# A minibinder for an azoreductase, side chain by side chain

The target is an FMN-dependent NADH-azoreductase from Pseudomonadota, a bacterial flavoenzyme that cleaves azo bonds. The site centers on a largely hydrophobic target strand and takes in the neighboring strands, helices and loops. The binder, 68 residues long, pairs its first strand with that central strand, placing its helix on one side and more of its sheet on the other.

Target sequence: MDPQPAIRAAVALSNQLIAELKASDLLVIGAPMYNLNVPTDLKKWFDLVARALETFRYTDSWPQGLVEGVRAVVVSSRGGIHQGETTDAITPYLRAVLGLMGIHEVEFIYAEGLDNRPHGRDAGIASARAQIAQLAVPA

Starting binder sequence: NKFKKPNGKKLKVQLVYVVDDNDDTESLIKLLYNVLKTNGIKPEDVTVVVASDDPDTGEAVQDIFKLN

Predicted complex (target, then binder):
Amino acid sequence: MDPQPAIRAAVALSNQLIAELKASDLLVIGAPMYNLNVPTDLKKWFDLVARALETFRYTDSWPQGLVEGVRAVVVSSRGGIHQGETTDAITPYLRAVLGLMGIHEVEFIYAEGLDNRPHGRDAGIASARAQIAQLAVPA
Amino acid sequence: NKFKKPNGKKLKVQLVYVVDDNDDTESLIKLLYNVLKTNGIKPEDVTVVVASDDPDTGEAVQDIFKLN
Repeated sequence: MDPQPAIRAAVALSNQLIAELKASDLLVIGAPMYNLNVPTDLKKWFDLVARALETFRYTDSWPQGLVEGVRAVVVSSRGGIHQGETTDAITPYLRAVLGLMGIHEVEFIYAEGLDNRPHGRDAGIASARAQIAQLAVPA
Repeated sequence: NKFKKPNGKKLKVQLVYVVDDNDDTESLIKLLYNVLKTNGIKPEDVTVVVASDDPDTGEAVQDIFKLN
């Protein structure tokens, strides 16, 4: 049996992306809010790397992540203000899917209110810059 | 400091980026990359993945990281 060429290409890409993820110490994700959720192409990246017996395994309870030693930083821009609101579907999704793979140390950098010119936008960008700077502060 | 390993060893970074019209995310990621460079991360320590099925976008990924 010879699987379709598209299936072989998808598996090869998935294997490569998983190997790259497992070789990293820090995962930096750009996750702008598009129609209240992650962009389609970011979801596709997760579909390619979240694989049973590669990045997680099922147990009798919650799945066990198989990615070790990887931390994440997420940069998420939003036209409105969504952090802490029910309209933020991104934060809980990313925590859940990263956690599924074993990535539990996740820092979020929010840049919100960017469609609210000029005062809201400037504040949102300044806040995000400050959040980035805080991550580099010595312990 | 979230950008350094506890044992002083070199940090390997994977950057997953979606290319779209949202310049704000890209600008903030460039800033973050500059912070990583200040903490000793070099271009060869960074793997970049553009989450897109557009073949032309793959070529754009190489251009986006001209700061390497």

Nothing here is measured in an experiment; all structures and binding effects are computational predictions. Each mutant is made from the baseline, meaning the best design so far, and compared with it.

## The binder's sheet

In the model, V16E appears to compromise binding severely. The binder's Val16 makes backbone hydrogen bonds with the target's Val28 and Gly30 and rests its side chain against target Trp45. The mutant cannot be placed on the target with confidence, so its contacts are unknown, but burying a charge in this greasy spot is a likely cost.

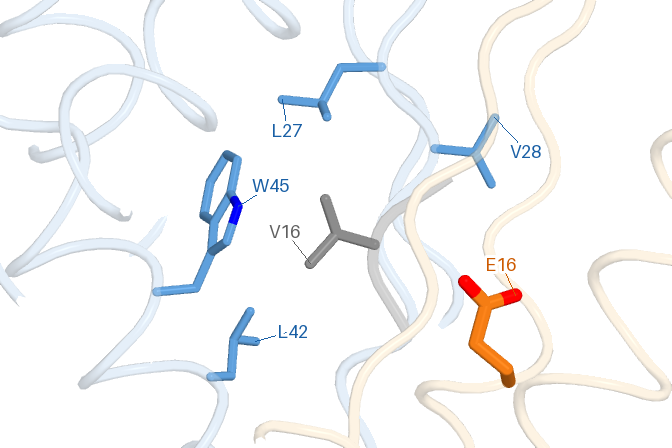
V16E laid onto the earlier design's pose, with the old side chain in gray, the new one in orange, and target Leu27, Val28, Leu42 and Trp45 in blue. Dashes in these pictures mark polar contacts in a single prediction; the description keeps to bonds found in a majority of the models.

Introducing A60S into the binder greatly increases its predicted affinity. Ala60, on the binder's third strand, has no consistent partner, whereas serine hydrogen-bonds to target Asp41 and touches target Lys44. A small hydroxyl is a good match for a carboxylate, which plausibly explains the gain even though binder Asp53 loses its salt bridge to that lysine. This mutant becomes the baseline.

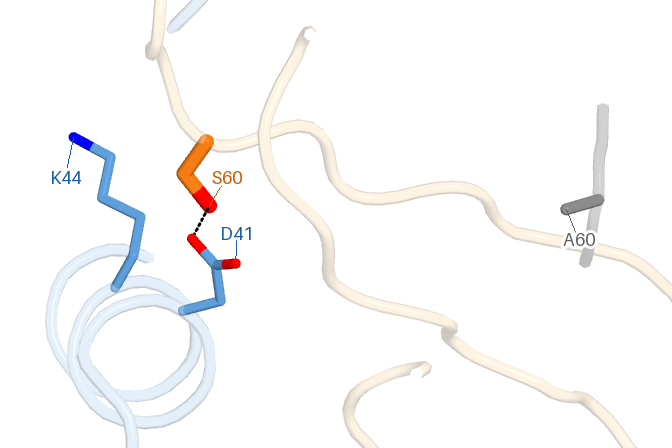
A60S beside target Asp41 and Lys44, with the old binder laid onto the new pose.

## The helix face

Given T25V, predicted binding drops. Thr25, early in the binder's helix, sits against target Gly30, Pro32 and Val75 and hydrogen-bonds to target Ser77. Valine keeps only the Gly30 and Pro32 contacts. The side chains are nearly the same shape, so the missing hydroxyl is the likely cause.

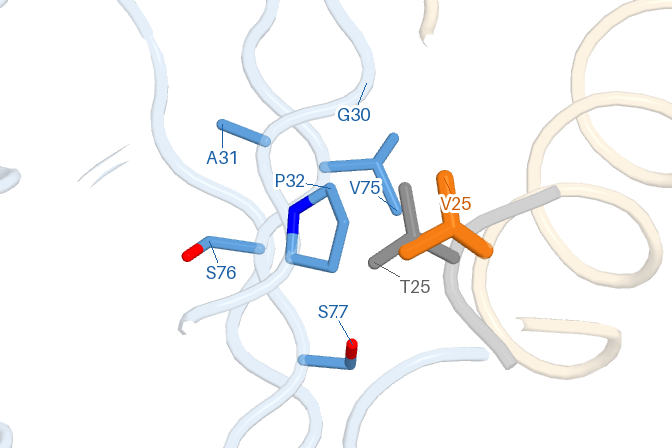
T25V among target Gly30, Pro32, Val75 and Ser77.

By the prediction, L32R weakens binding. Leu32, farther along the binder's helix, meets target Val28 and Ile132. Arginine keeps Val28 and trades Ile132 for target Gly30 and Val75, while binder Asn1 loses contacts at the target's C-terminal end. With no acidic partner, the new charge is probably a poor fit for this nonpolar surface.

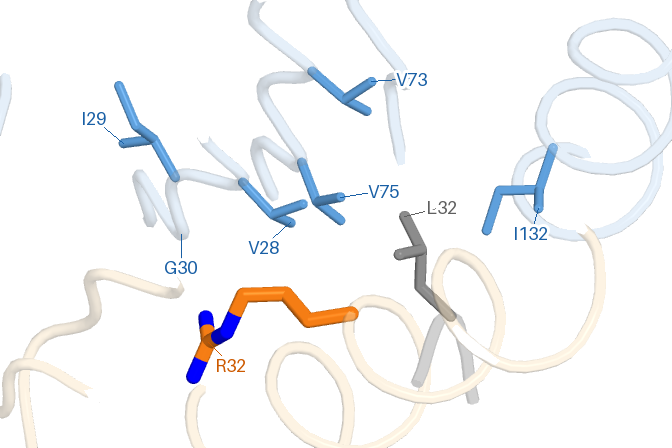
L32R with target Val28, Gly30, Val75 and Ile132.

## The N-terminal loop and its neighbors

Introducing F3Q and Q14R together sharply decreases predicted affinity. The binder's loop residue Phe3 lies against target Leu26, Leu135 and Ala136, and glutamine holds none of them. On the binder's first strand, Arg14 preserves the backbone pairing and the contact with target Glu20, but exchanges target Leu27 for Ser24. The whole binder also shifts. Losing an aromatic anchor is a plausible cause, though the edits cannot be judged separately.

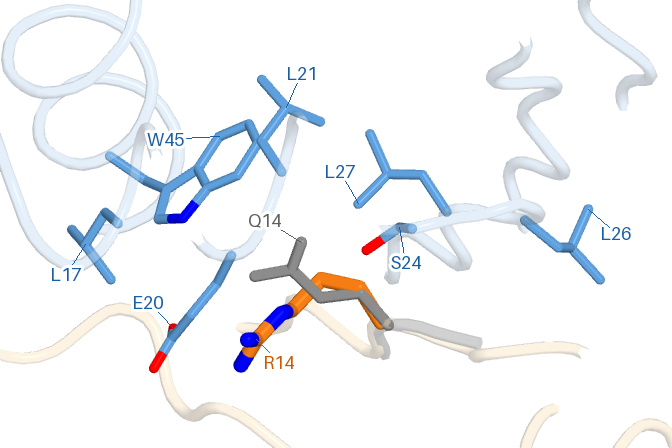
Q14R near target Glu20, Ser24, Leu26 and Leu27.

With K5Y, modelled binding drops. Lys5, in the same binder loop, forms a salt bridge with target Asp25. Tyrosine still touches that aspartate and hydrogen-bonds to it, but a neutral donor seems an incomplete substitute for a positive charge.

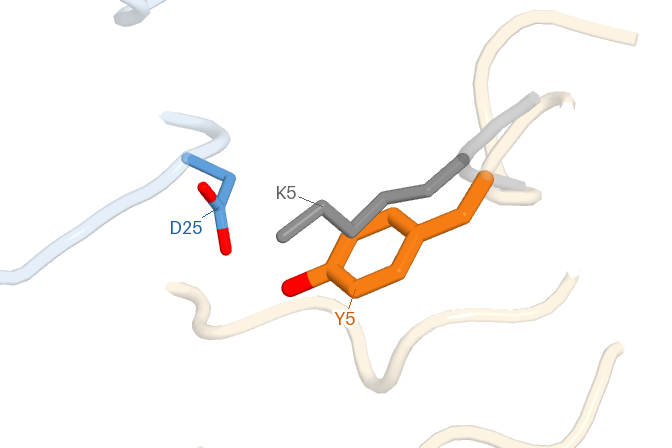
K5Y next to target Asp25.

In the computation, V35M appears to compromise binding. Val35, late in the binder's helix, contacts target Ile132, and methionine reaches target Ala133 as well. Elsewhere, binder Lys2 loses its salt bridge to target Glu107 and binder Thr47 its hydrogen bond to target Glu20. The longer side chain may disturb the surrounding fit more than its extra reach is worth.

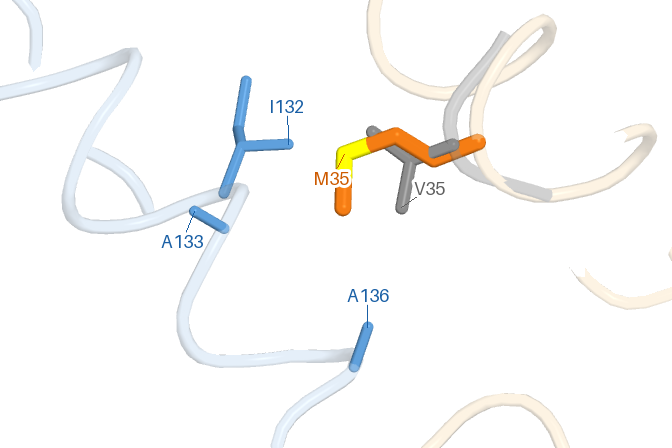
V35M with target Ile132, Ala133 and Ala136.

Introducing N1W decreases the binder's predicted affinity. Its Asn1 hydrogen-bonds to the backbone of target Ala136 and pairs backbone to backbone with target Val137. Tryptophan instead leans on target Leu135 and pairs with Ala136, while binder Phe3 leaves Ala136 for target Arg71 and Val73. Some helix contacts go too, so the cost may lie in rearranging around the bulky ring.

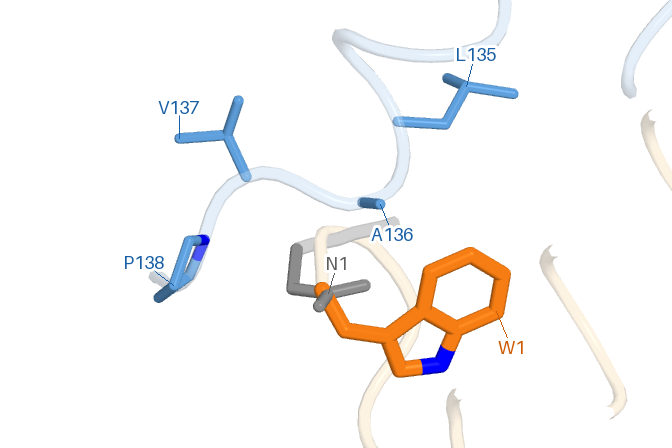
N1W beside target Leu135, Ala136, Val137 and Pro138.

## Strands and loops along the sheet

Given A51Y and D53K, predicted binding rises. Both sit on the binder's second strand, facing target Asp41. Tyr51 keeps alanine's contact with Asp41 and extends to target Trp45, while Lys53 turns a close approach of like charges into a salt bridge. Added aromatic packing and relief of repulsion are both reasonable explanations. The pair joins A60S in the baseline.

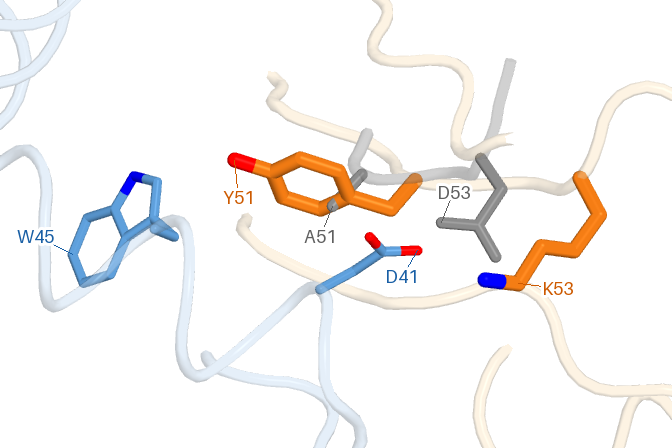
A51Y and D53K facing target Asp41 and Trp45.

In the model, N1W combined with Q14V appears to be neutral. Binder Trp1 again rests on target Leu135, giving up asparagine's hydrogen bonds. Binder Val14 keeps the strand pairing and the contact with target Leu27, and adds target Glu20 and Ser24. Valine suits strands and may offset a cost of tryptophan, but it is not tested alone and the baseline has changed since N1W was. Neither edit is kept.

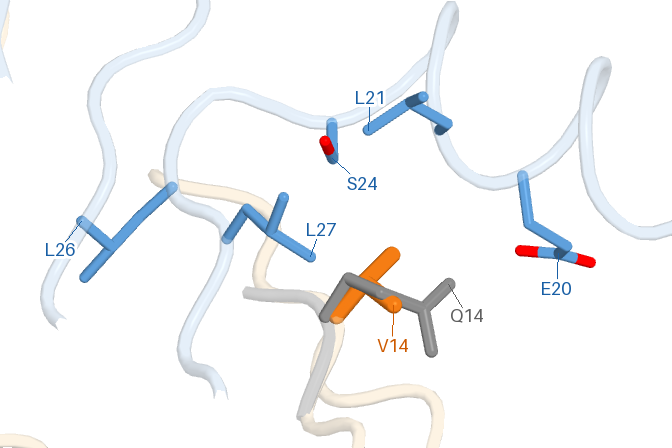
Q14V with target Glu20, Ser24, Leu26 and Leu27.

Introducing K10P leaves predicted affinity essentially unchanged. This binder loop position only grazes target Asp25, as lysine or as proline, so there is probably little to gain or lose. The baseline keeps its lysine.

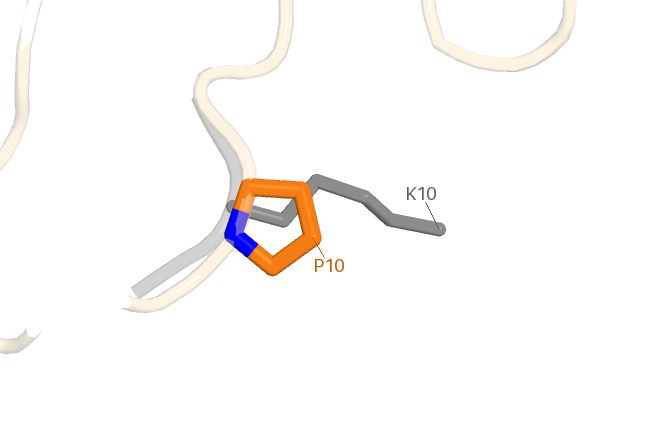
K10P, with no target residue near enough to be drawn.

With S60N, computed binding drops. The binder's Ser60 hydrogen-bonds to target Asp41, while asparagine merely brushes target Asp41 and Lys44. Alanine also lacks that bond and also fares worse than serine, suggesting that the position needs a precisely placed donor and that polarity alone is insufficient.

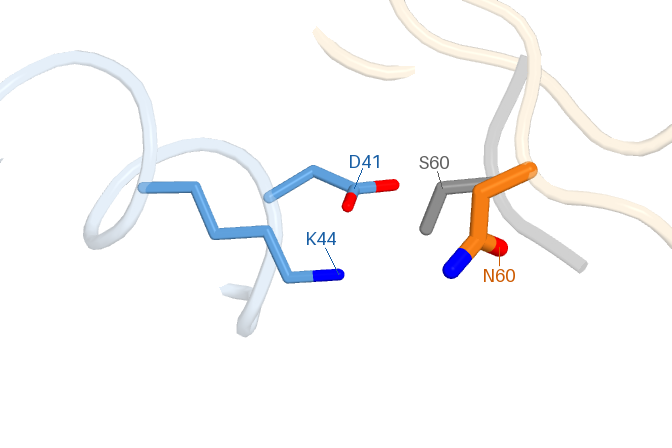
S60N beside target Asp41 and Lys44.

## The helix and the rim of the interface

By the prediction, I29W is about neutral. Ile29, on the binder's helix, touches target Gly30 and Val75, whereas tryptophan finds no lasting contact. Neighboring binder Leu28 picks up Gly30, which may compensate. The edit is not carried forward.

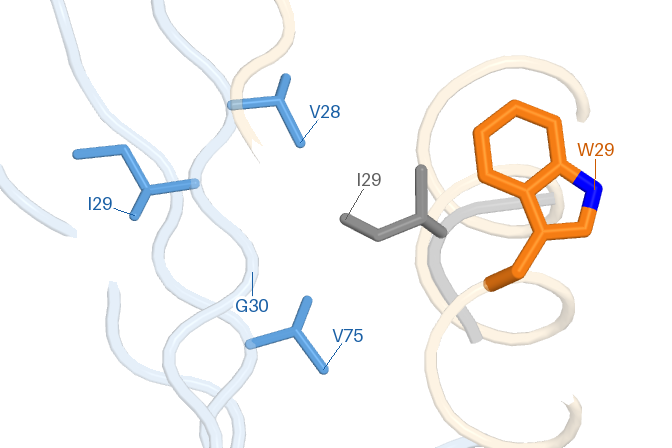
I29W near target Val28, Ile29, Gly30 and Val75.

Introducing N1S leaves modelled affinity about where it was. At the binder's tip, serine still touches target Ala136 but drops asparagine's hydrogen bonds to target Ala136 and Val137. Those bonds thus seem dispensable, which fits bulk being the trouble with N1W alone. The baseline retains Asn1.

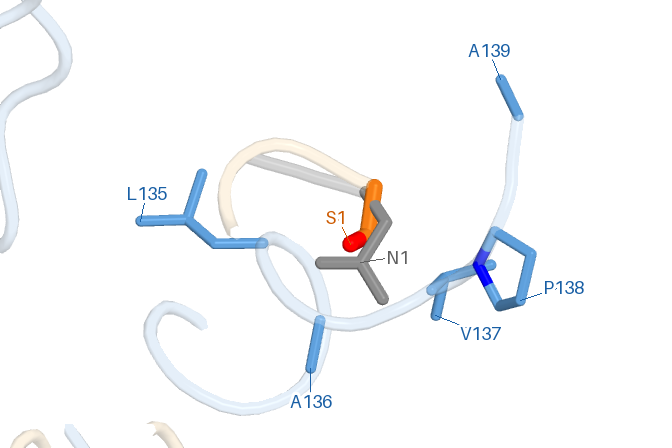
N1S alongside target Leu135, Ala136, Val137 and Pro138.

Given K2Y, predicted binding stays level. Binder Lys2 forms a salt bridge with target Glu107 and uses its backbone to bond with target Arg71 and Leu135. Tyrosine keeps those backbone bonds, spreads over target Leu26, Arg71 and Val73, and hydrogen-bonds to the backbone of target Ala72 and Glu105. The additions may simply balance the lost salt bridge, and lysine stays.

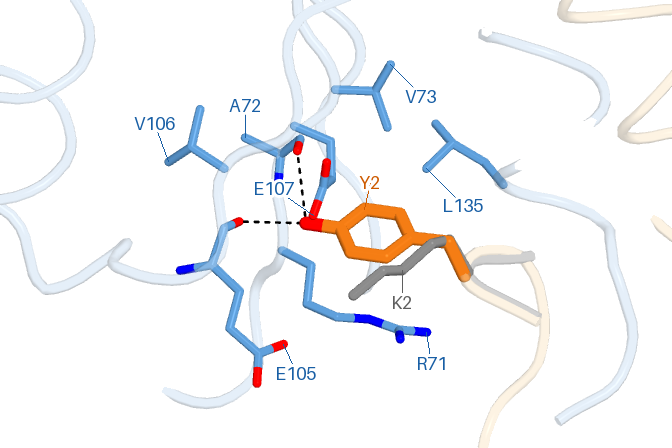
K2Y among target Arg71, Ala72, Val73, Glu105, Glu107 and Leu135.

In the computation, K53V appears to be neutral. Valine gives up the salt bridge between binder Lys53 and target Asp41 and puts nothing in its place. The earlier gain from A51Y and D53K therefore probably owes more to the tyrosine, to removing the aspartate, or to both, than to the bridge itself. The baseline is unchanged.

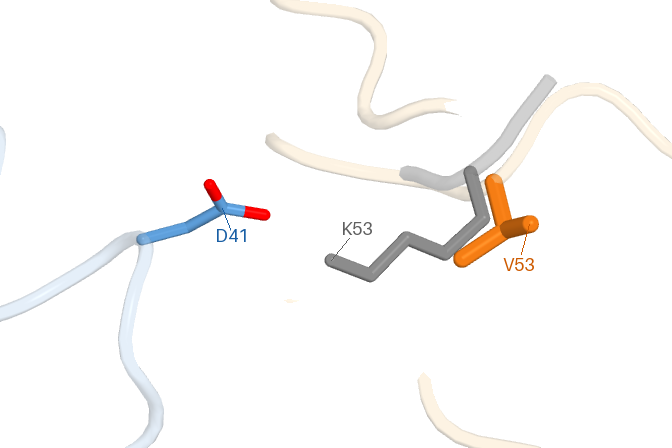
K53V opposite target Asp41.

Introducing N39L into the binder increases its predicted affinity. Asn39, at the far end of the binder's helix, hardly reaches target Ala136, while leucine settles against target Leu135. A nonpolar side chain plausibly extends the helix's hydrophobic face. The binder's N-terminal loop adjusts too, bringing Phe3 against target Arg71. This mutant becomes the baseline.

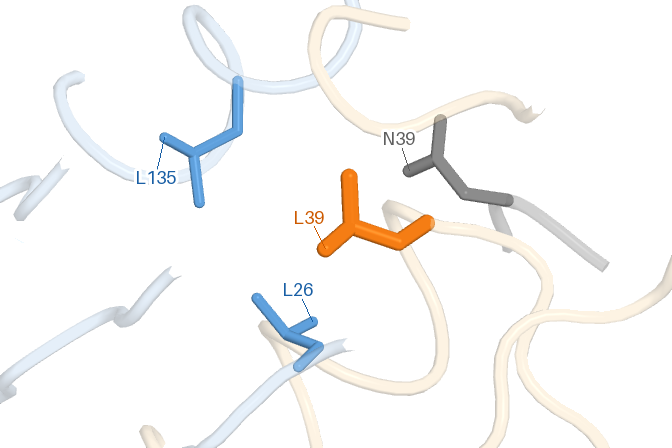
N39L with target Leu26 and Leu135, the old binder laid onto the new pose.

With L15V and L32H together, modelled binding drops. Leu15, on the binder's first strand, presses on target Val28, which the shorter valine only skims. Binder Leu32 lies against target Gly30 and Val75 in this baseline; histidine keeps Gly30 and hydrogen-bonds to its backbone, but loses Val75. Both edits thin the hydrophobic packing, so either or both could be responsible, and neither is kept.

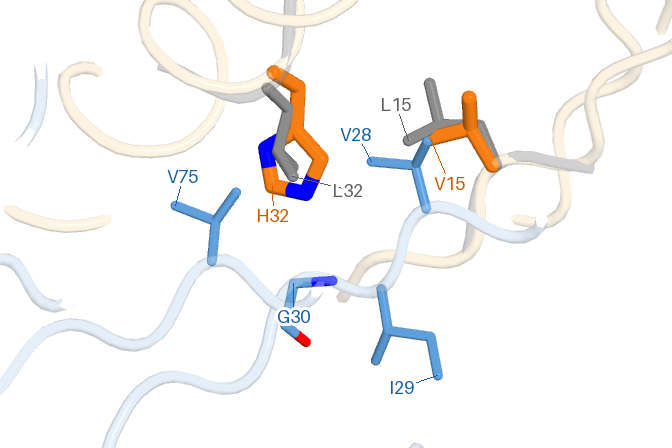
L15V and L32H around target Val28, Gly30 and Val75.

## The whole interface

The best design in the series carries N39L, A51Y, D53K and A60S. It is predicted to bind far better than the starting design, and its interface is modelled with confidence.

Final binder sequence: NKFKKPNGKKLKVQLVYVVDDNDDTESLIKLLYNVLKTLGIKPEDVTVVVYSKDPDTGESVQDIFKLN

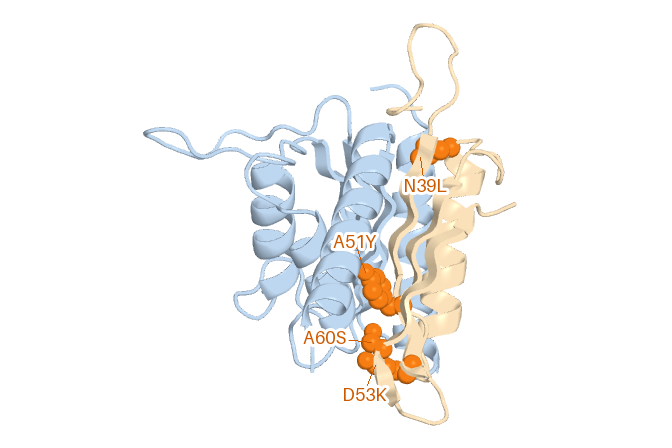
The final complex, with the target in pale blue, the binder in pale orange, and side chains that differ from the start as orange spheres.

The predictions favor a binder whose first strand pairs with the target's backbone from Asp25 to Gly30, through binder positions 12, 14 and 16, with a nonpolar side chain at 16 facing target Trp45. Beside it, the binder's helix offers Leu28, Leu31, Leu32, Val35 and Leu39 to the hydrophobic surface around target Val28, Val75, Ile132 and Leu135. The ring of binder Phe3 probably helps anchor the edge of that surface.

Around this core, the predictions favor specific polar partners: serine at binder position 60 for target Asp41, lysine at 5 for target Asp25, and threonine over valine at 25, although its bond to target Ser77 is absent from the final model. They also favor tyrosine at binder position 51 together with a non-acidic residue at 53. Binder positions 2, 10 and 29 tolerate the substitutions tried.

The changes to avoid, by these predictions, are a charge at binder position 16 or 32, a bulkier side chain at 35 or 60, tryptophan on its own at 1, and combinations that strip hydrophobic packing from the core or its edge.